Biochemist: The target is an exonuclease domain-containing protein from Alternaria, possibly just one domain of it: MREYRPGELDRLHQIHETPRSHPDRATSVKFAVAIDCEMGTARNGDSELIRLSAIDYLTGEVLINNLVKPDQPMLHLNTKWSGVTWDQMNEAVRKKTTLKGKSGARRLLWKFVGPDTVLVGHSVHNDLKALKLIHPRVVDSYVVEHKIIEEKKAIEAREKKASEAAARRIEEFLPEIAGLADGHESSLTTNSQMVGNSTTATDGVPKKKKAKGTGDLALKTLLKKYLATDIQTKGNKGHDSLEDATAARDLVHWMVSNVPLRTVCKTNPDFQLSYLGYAHTTGEGR

The starting design is a 65-residue minibinder: MRRVRRALDEFWRLDDRLLREARERGEPDFNSADALELALDEDGFSVGDLLYRFREMIRDYLRRR

Computed backbone of the complex, before any changes:
């Protein structure tokens, strides 16, 4: 294992904010940029950046699609997930097509990303950690979808509770029809769901999944659900960060095109109905 | 439009505050995705407002071209 020089690890762990000025002259700064990263595991356990892809959110132009030469000795490249092999990495180093560590990746990204640029991605906590980057304007579709689901469940729980209270009030006021309006079997099965939702939402919900990109909030799942699109179809050959950056962009754009209008549009109730599942229309997002 | 832009700026100022506070506490792994999640838990900020305001930023940008 290579010994670190004095202060080297501290520099590698230093956090960098998107600078207000950048030495490159920039007509290249974008309104929004979608990103995705791949990471390997360094021998010291750090999650180490090994690939960066970035696209212009509005045009789809590929801005960055490079392997990143690790700053540290590597334990493994996580090829099953990252799609990056040592053969590919060594080839890219030999051909001089790698970005030079985390700092090289940030320096190139900052050509396109200024402090007012919106960074778009899906579950990018670990990507930003691997980049050692703090950027003030992030739209993360994983976080957005998680919050939408939480808000929907809270609304449904309140509506169910109000409906049950109303039914109980009718039973008390008109006893002769109470057996007919008793909400019979449904109150026994659905009431426990309300209690379970309240308890589960506050105590045991993990913020992150055990395996990358699994579960109901996984990028693959949401692309299939909302856009009827399959991604990450290469099995054990891993993910492609350019494909995933494009998918995250498409997902966020779908989300903003189908934004719930319950509080904004008073004359179109159809938009209110789309709040809980997003309206899915292929032509209106443009 | 000024009201929409002002409200979104206020939202992202909360993100900035959360990021500064995390650095002052010595939490180097707290980043902008974490700040977004916490900001969306705060009273007065909804995910629908974020999406709506981002859509309006896009429309404003495209109109100026």
């Amino acid at each position: 294992m290579r010994e670190y020089r004095p202060g080297e690890l501290d520099r590698l762990h230093q956090i960098h904010e998107t600078p207000r000025s950048h030495p490159d002259r920039a007509t290249s700064v974008k309104f929004a940029v979608a990103i995705d990263c791949e990471m390997g595991t360094a021998r010291n356990g750090d999650s180490e950046l090994i690939r960066l892809s970035a696209i212009d959110y509005l045009t789809g132009e590929v801005l960055i699609n490079n392997l990143v030469k690790p700053d540290q000795p590597m334990l493994h490249l996580n090829t099953k997930w990252s799609g990056v092999t040592w053969d590919q990495m060594n080839e890219a180093v030999r051909k001089k097509t790698t970005l030079k560590g985390k700092s090289g990746a940030r320096r190139l990204l900052w050509k396109f990303v200024g402090p007012d640029t919106v960074l778009v991605g899906h579950s990018v906590h670990n990507d930003l950690k691997a980049l050692k980057l703090i950027h003030p304007r992030v739209v993360d579709s994983y976080v957005v979808e998680h919050k939408i689901i939480e808000e929907k469940k809270a609304i449904e729980a309140r509506e169910k509770k109000a409906s049950e209270a109303a039914a109980r009030r009718i039973e008390e006021f008109l006893p002769e029809i109470a057996g007919l309006a008793d909400g019979h079997e449904s109150s026994l099965t659905t009431n426990s769901q309300m209690v379970g939702n309240s308890t589960t939402a506050t105590d045991g919900v993990p913020k992150k999944k055990k395996a990358k990109g699994t579960g109901d909030l996984a990028l693959k799942t949401l692309l299939k659900k909302y856009l009827a699109t399959d991604i990450q179809t290469k099995g054990n050959k891993g993910h492609d960060s350019l494909e995933d950056a494009t998918a995250a962009r498409d997902l966020v754009h779908w989300m903003v095109s189908n934004v719930p209008l319950r509080t904004v549009c008073k004359t179109n109730p159809d938009f209110q109905l789309s709040y809980l599942g997003y309206a899915h229309t292929t032509g209106e997002g443009r | 439009m000024r009201r929409v832009r002002r409200a979104l700026d206020e939202f992202w100022r909360l993100d900035d505050r959360l990021l500064r506070e995390a650095r002052e506490r010595g939490e180097p792994d707290f980043n902008s995705a974490d700040a977004l999640e916490l900001a969306l838990d705060e009273d007065g900020f909804s995910v629908g407002d974020l999406l709506y305001r981002f859509r309006e930023m896009i429309r404003d940008y495209l109109r100026r071209r």

Where does it sit?

Structural biologist: All structures and outcomes here are predictions, not measurements. The binder's three helices cover a largely hydrophobic surface. Helix 1 lies along target Ile134 and Arg137, and helix 2 runs from target His125 past Val143 to Lys147. Helix 3 sets nonpolar side chains against target Phe31, Tyr57, Val144, Met255 and Val256.

Biochemist: The first round changes binder Arg53 to Phe, in helix 3. What happens?

Structural biologist: The mutation is computed to be favorable, and this design becomes the baseline, the best so far, on which the next is built. Neither side chain keeps a steady contact with the target, and a backbone hydrogen bond between binder Val47 and target Glu151 is lost, so the contacts don't explain the gain.

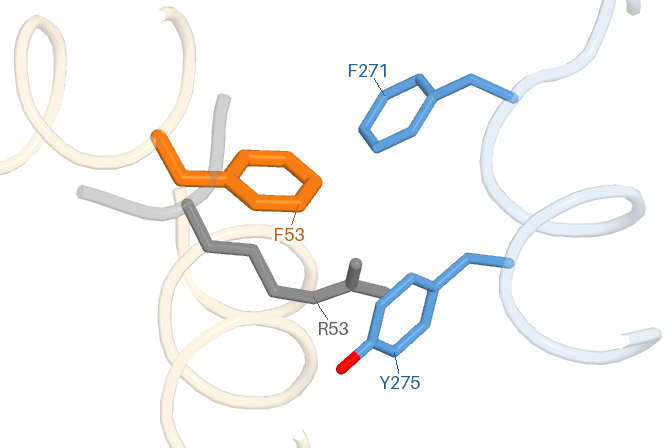
Binder Arg53 to Phe near target Phe271 and Tyr275, with the old side chain gray, the new one orange and target residues blue. Each close-up shows one of several predicted models, with close polar atoms joined by dashes; a bond that most other predictions lack is treated as absent in the text.

Biochemist: What about binder Asp15 to Phe, in helix 1?

Structural biologist: It is computed to be favorable, so Phe15 joins the baseline. The aspartate only grazes target Pro136, whereas the ring rests against Pro136 and Val138. Binder Glu37 also gains a backbone hydrogen bond with target Lys147. The benefit could come from the added packing or from removing a charge beside nonpolar residues.

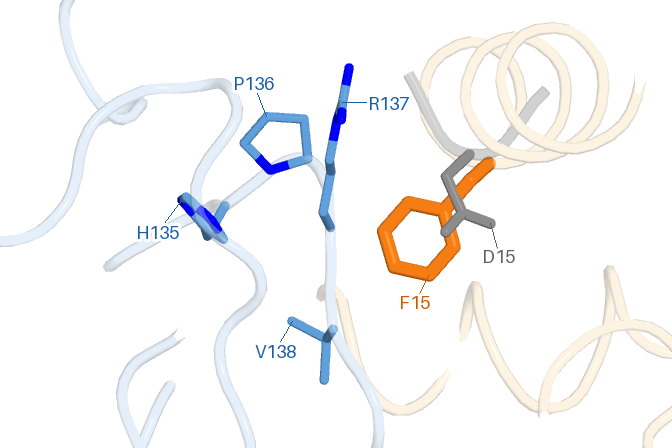
Binder Asp15 to Phe, with target Pro136 and Val138.

Biochemist: And binder Leu36 to Lys, in helix 2?

Structural biologist: That is computed to be strongly unfavorable, and Leu36 stays. Leucine nestles against target Val139, Asp140 and Val143, while lysine finds no lasting partner, not even Asp140. The pose shifts, binder Ser32 loses its hydrogen bond to the backbone of target His135, and binder Ala33 leaves target Val124 and His125. Burying a charge among those valines probably costs too much.

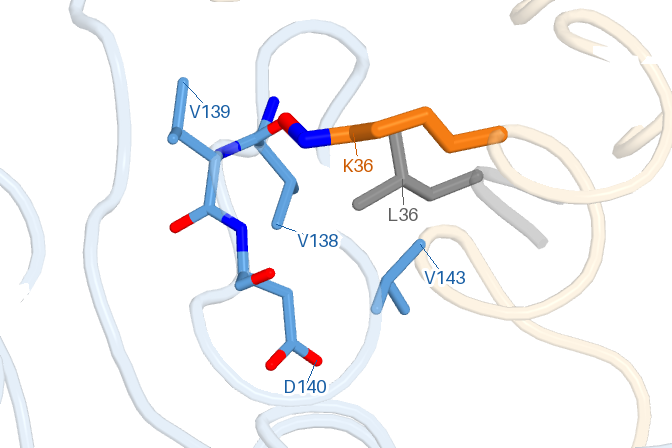
Binder Leu36 to Lys, with target Val139, Asp140 and Val143.

Biochemist: Back in helix 1, how does binder Asp16 to Arg fare?

Structural biologist: It comes out neutral, leaving the baseline alone. Arginine lies against target Pro136, which aspartate only brushes, but it also brings its positive charge close to target Arg137. Binder Glu37 loses its hydrogen bonds with target His146 and Lys147 as well. The gain and the costs may cancel.

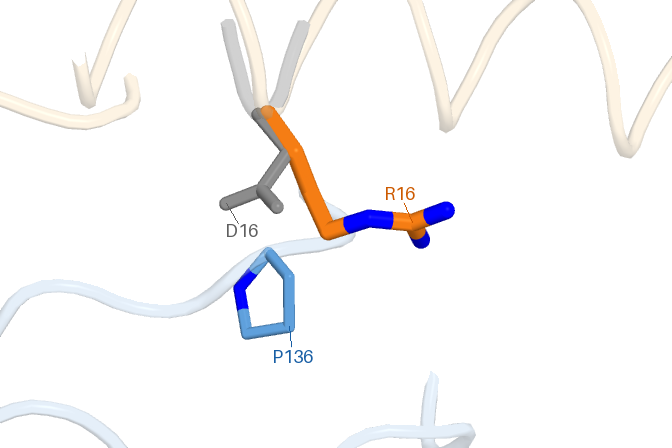
Binder Asp16 to Arg beside target Pro136.

Biochemist: What does binder Asp34 to Asn do in helix 2?

Structural biologist: No real change is predicted, so Asp34 remains. The amide preserves the hydrogen bond to target His125 but gives up a salt bridge with target Lys209. That ion pair seems to add little.

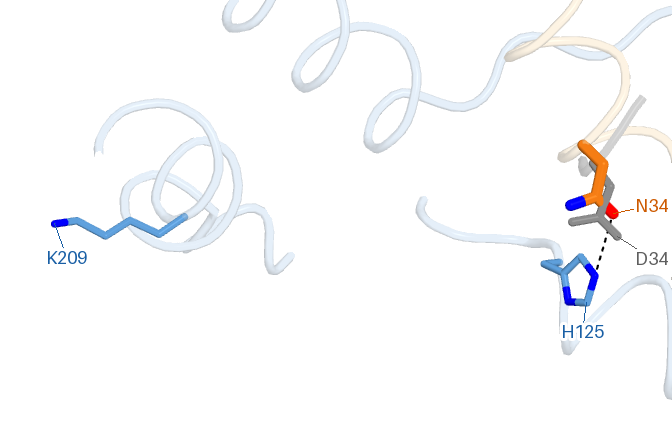
Binder Asp34 to Asn, with target His125 and Lys209.

Biochemist: The next round takes binder Tyr52 to Gln, in helix 3.

Structural biologist: The computed effect is neutral, and the baseline keeps tyrosine. Its ring leans on target Phe271, while glutamine holds no steady contact. Meanwhile binder Phe54 picks up target Ala32 and Val139, and binder Met57 reaches target Val118, which may compensate.

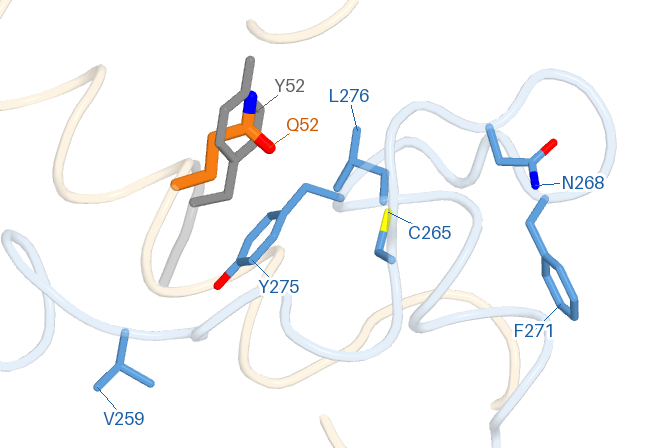
Binder Tyr52 to Gln, with target Val259, Phe271 and Tyr275.

Biochemist: How about binder Leu19 to Met, in helix 1?

Structural biologist: This mutation is computed to be unfavorable, and it is dropped. Both side chains touch target Ile134, so the contacts offer no explanation. Methionine may simply fit this spot less well.

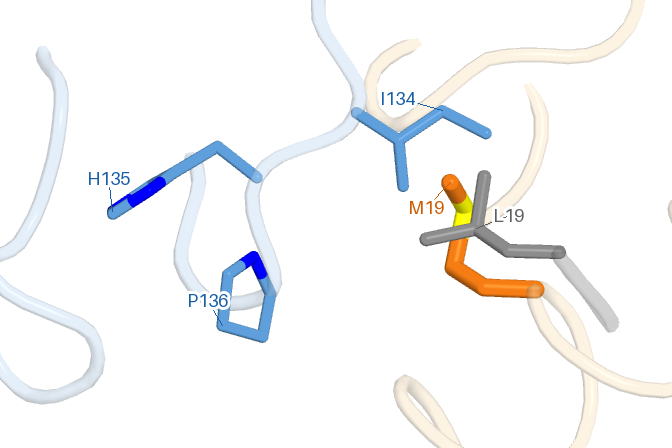
Binder Leu19 to Met, with target Ile134, His135 and Pro136.

Biochemist: Returning to position 15, what comes of binder Phe15 to Ser?

Structural biologist: It is computed to be about neutral, and Phe15 is retained. Serine gives up the ring's packing against target Pro136 and Val138, scarcely reaching the proline. That suggests the earlier gain owes something to removing aspartate. New contacts may also make up for the ring: binder Asp9 forms a salt bridge with target Arg137, and binder Trp12 and Leu19 meet target Val138 and Pro136, respectively.

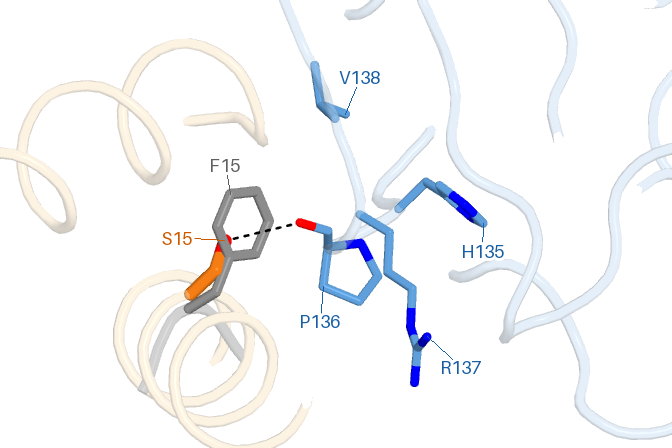
Binder Phe15 to Ser, with target Pro136, Arg137 and Val138.

Biochemist: And binder Arg55 to Lys, in helix 3?

Structural biologist: The prediction is essentially unchanged, so arginine stays. Either residue lies against target Val256. Both carry a positive charge on a long aliphatic stem, which presumably makes them interchangeable here.

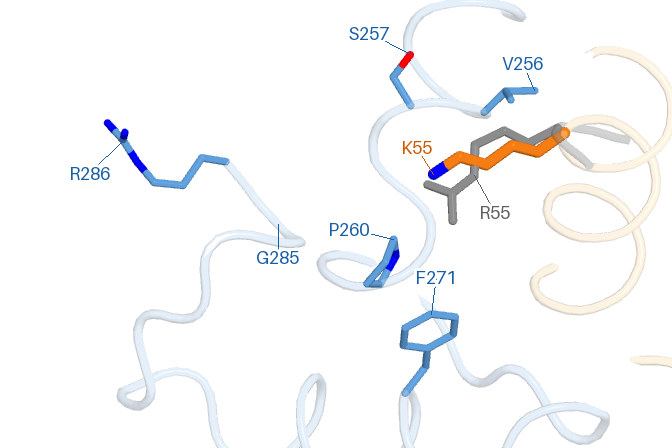
Binder Arg55 to Lys, with target Val256, Ser257 and Pro260.

Biochemist: What happens with binder Leu36 to Phe?

Structural biologist: It is computed to be neutral and isn't carried forward. The ring keeps leucine's contacts with target Val139, Asp140 and Val143 and adds Val138 and Val144, while binder Glu37 loses its hydrogen bonds with target His146 and Lys147. Taken with the lysine result, this suggests that hydrophobic character matters here more than extra bulk.

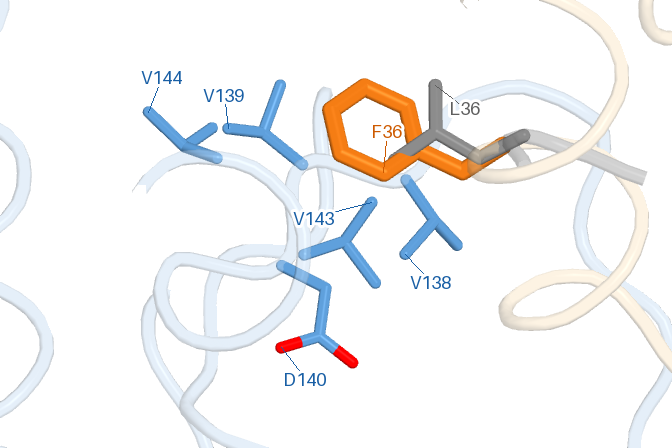
Binder Leu36 to Phe, with target Val138, Val139, Asp140, Val143 and Val144.

Biochemist: In the loop before helix 2, what about binder Asn31 to Thr?

Structural biologist: That round comes out level with the baseline, which keeps Asn31. Asparagine hydrogen-bonds to the backbone of target His125 and touches His125 and Leu128. Threonine also bonds to that histidine, keeps both neighbors and adds target Lys129. Either small polar residue appears to serve.

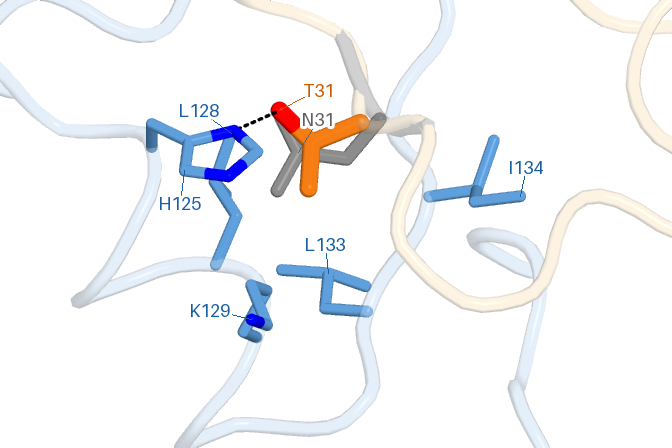
Binder Asn31 to Thr, with target His125, Leu128 and Lys129.

Biochemist: How does binder Asp43 to Leu, in helix 2, turn out?

Structural biologist: Leucine is computed to be favorable and enters the baseline. Neither residue has a stable contact with the target, so the effect is presumably indirect, perhaps because leucine suits a helix better. The pose shifts: binder Trp12 gains target Val138 and Val139, and binder Asp16 settles against target Pro136. In exchange, binder Asp29 loses its salt bridge with target Lys129, and binder Asn31 loses target Leu128 and its bond to the His125 backbone.

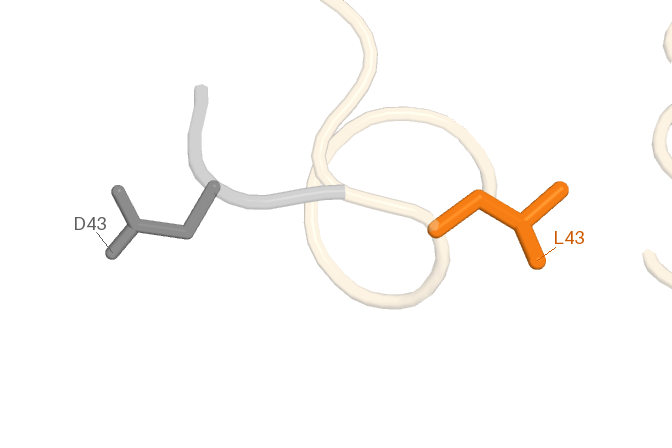
Binder Asp43 to Leu, with the old binder laid onto the new pose and no target residue near enough to draw.

Biochemist: What about binder Leu19 to Gln?

Structural biologist: Its computed effect is neutral, so Leu19 stays. Glutamine maintains the contact with target Ile134 and adds a hydrogen bond to the backbone of target His135. Since it is flexible too, flexibility alone can't explain methionine's result. The new bond may help, though the two mutations start from different baselines.

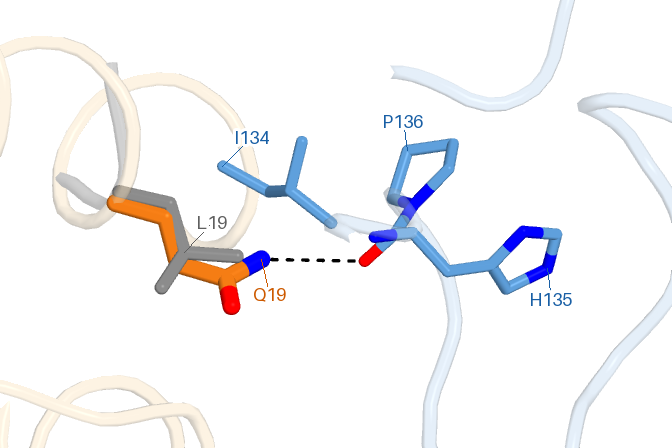
Binder Leu19 to Gln, with target Ile134 and His135.

Biochemist: And binder Arg3 to Asp, early in helix 1?

Structural biologist: Reversing that charge makes no appreciable difference to the prediction, and Arg3 is kept. Arginine only skims target Tyr275 and Leu276, and aspartate has no persistent contact, as might be expected at the fringe of the interface.

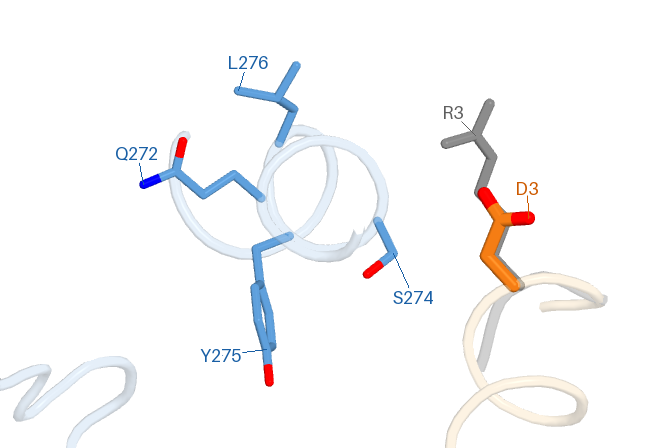
Binder Arg3 to Asp, with target Tyr275 and Leu276.

Biochemist: Which design is best overall?

Structural biologist: The one combining Arg53 to Phe, Asp15 to Phe and Asp43 to Leu. It is computed to be far more favorable than the start, and its interface is predicted with confidence.

Its sequence is: MRRVRRALDEFWRLFDRLLREARERGEPDFNSADALELALDELGFSVGDLLYFFREMIRDYLRRR

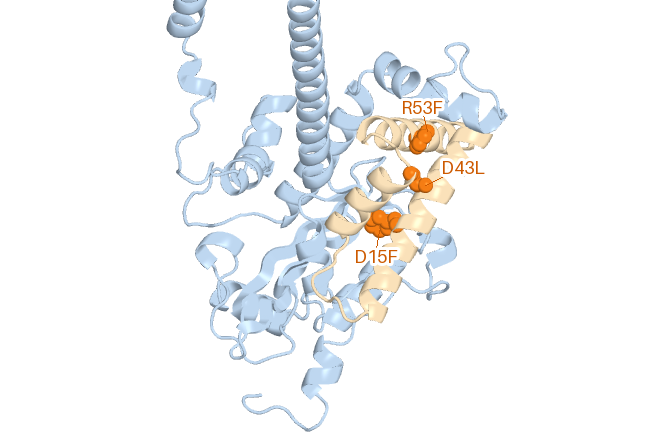
The final complex, with the target pale blue, the binder pale orange and the mutated binder side chains Phe15, Leu43 and Phe53 as orange spheres.

Biochemist: So what does this target want from a binder?

Structural biologist: The predictions favor a broad hydrophobic face with polar contacts around it. Binder Phe54, Met57, Ile58 and Tyr61 cover the patch around target Phe31, Tyr57 and Leu58. Binder Val47 and Leu51 meet target Val144, and binder Trp12 lies along target Arg137 to Val139. Salt bridges join binder Arg23 to target Glu17 and binder Asp41 to target Lys147. None of those positions is varied, so their roles rest on the modelled structure alone.

Among the binder positions that are varied, the predictions favor a hydrophobic residue at 36, either leucine or phenylalanine. They prefer leucine or glutamine at 19, and phenylalanine or serine at 15. They also favor Leu43 and Phe53, although neither steadily touches the target, while positions 3, 16, 31, 34, 52 and 55 tolerate the alternatives tried. The choices to avoid are aspartate at 15, methionine at 19 and, above all, lysine at 36.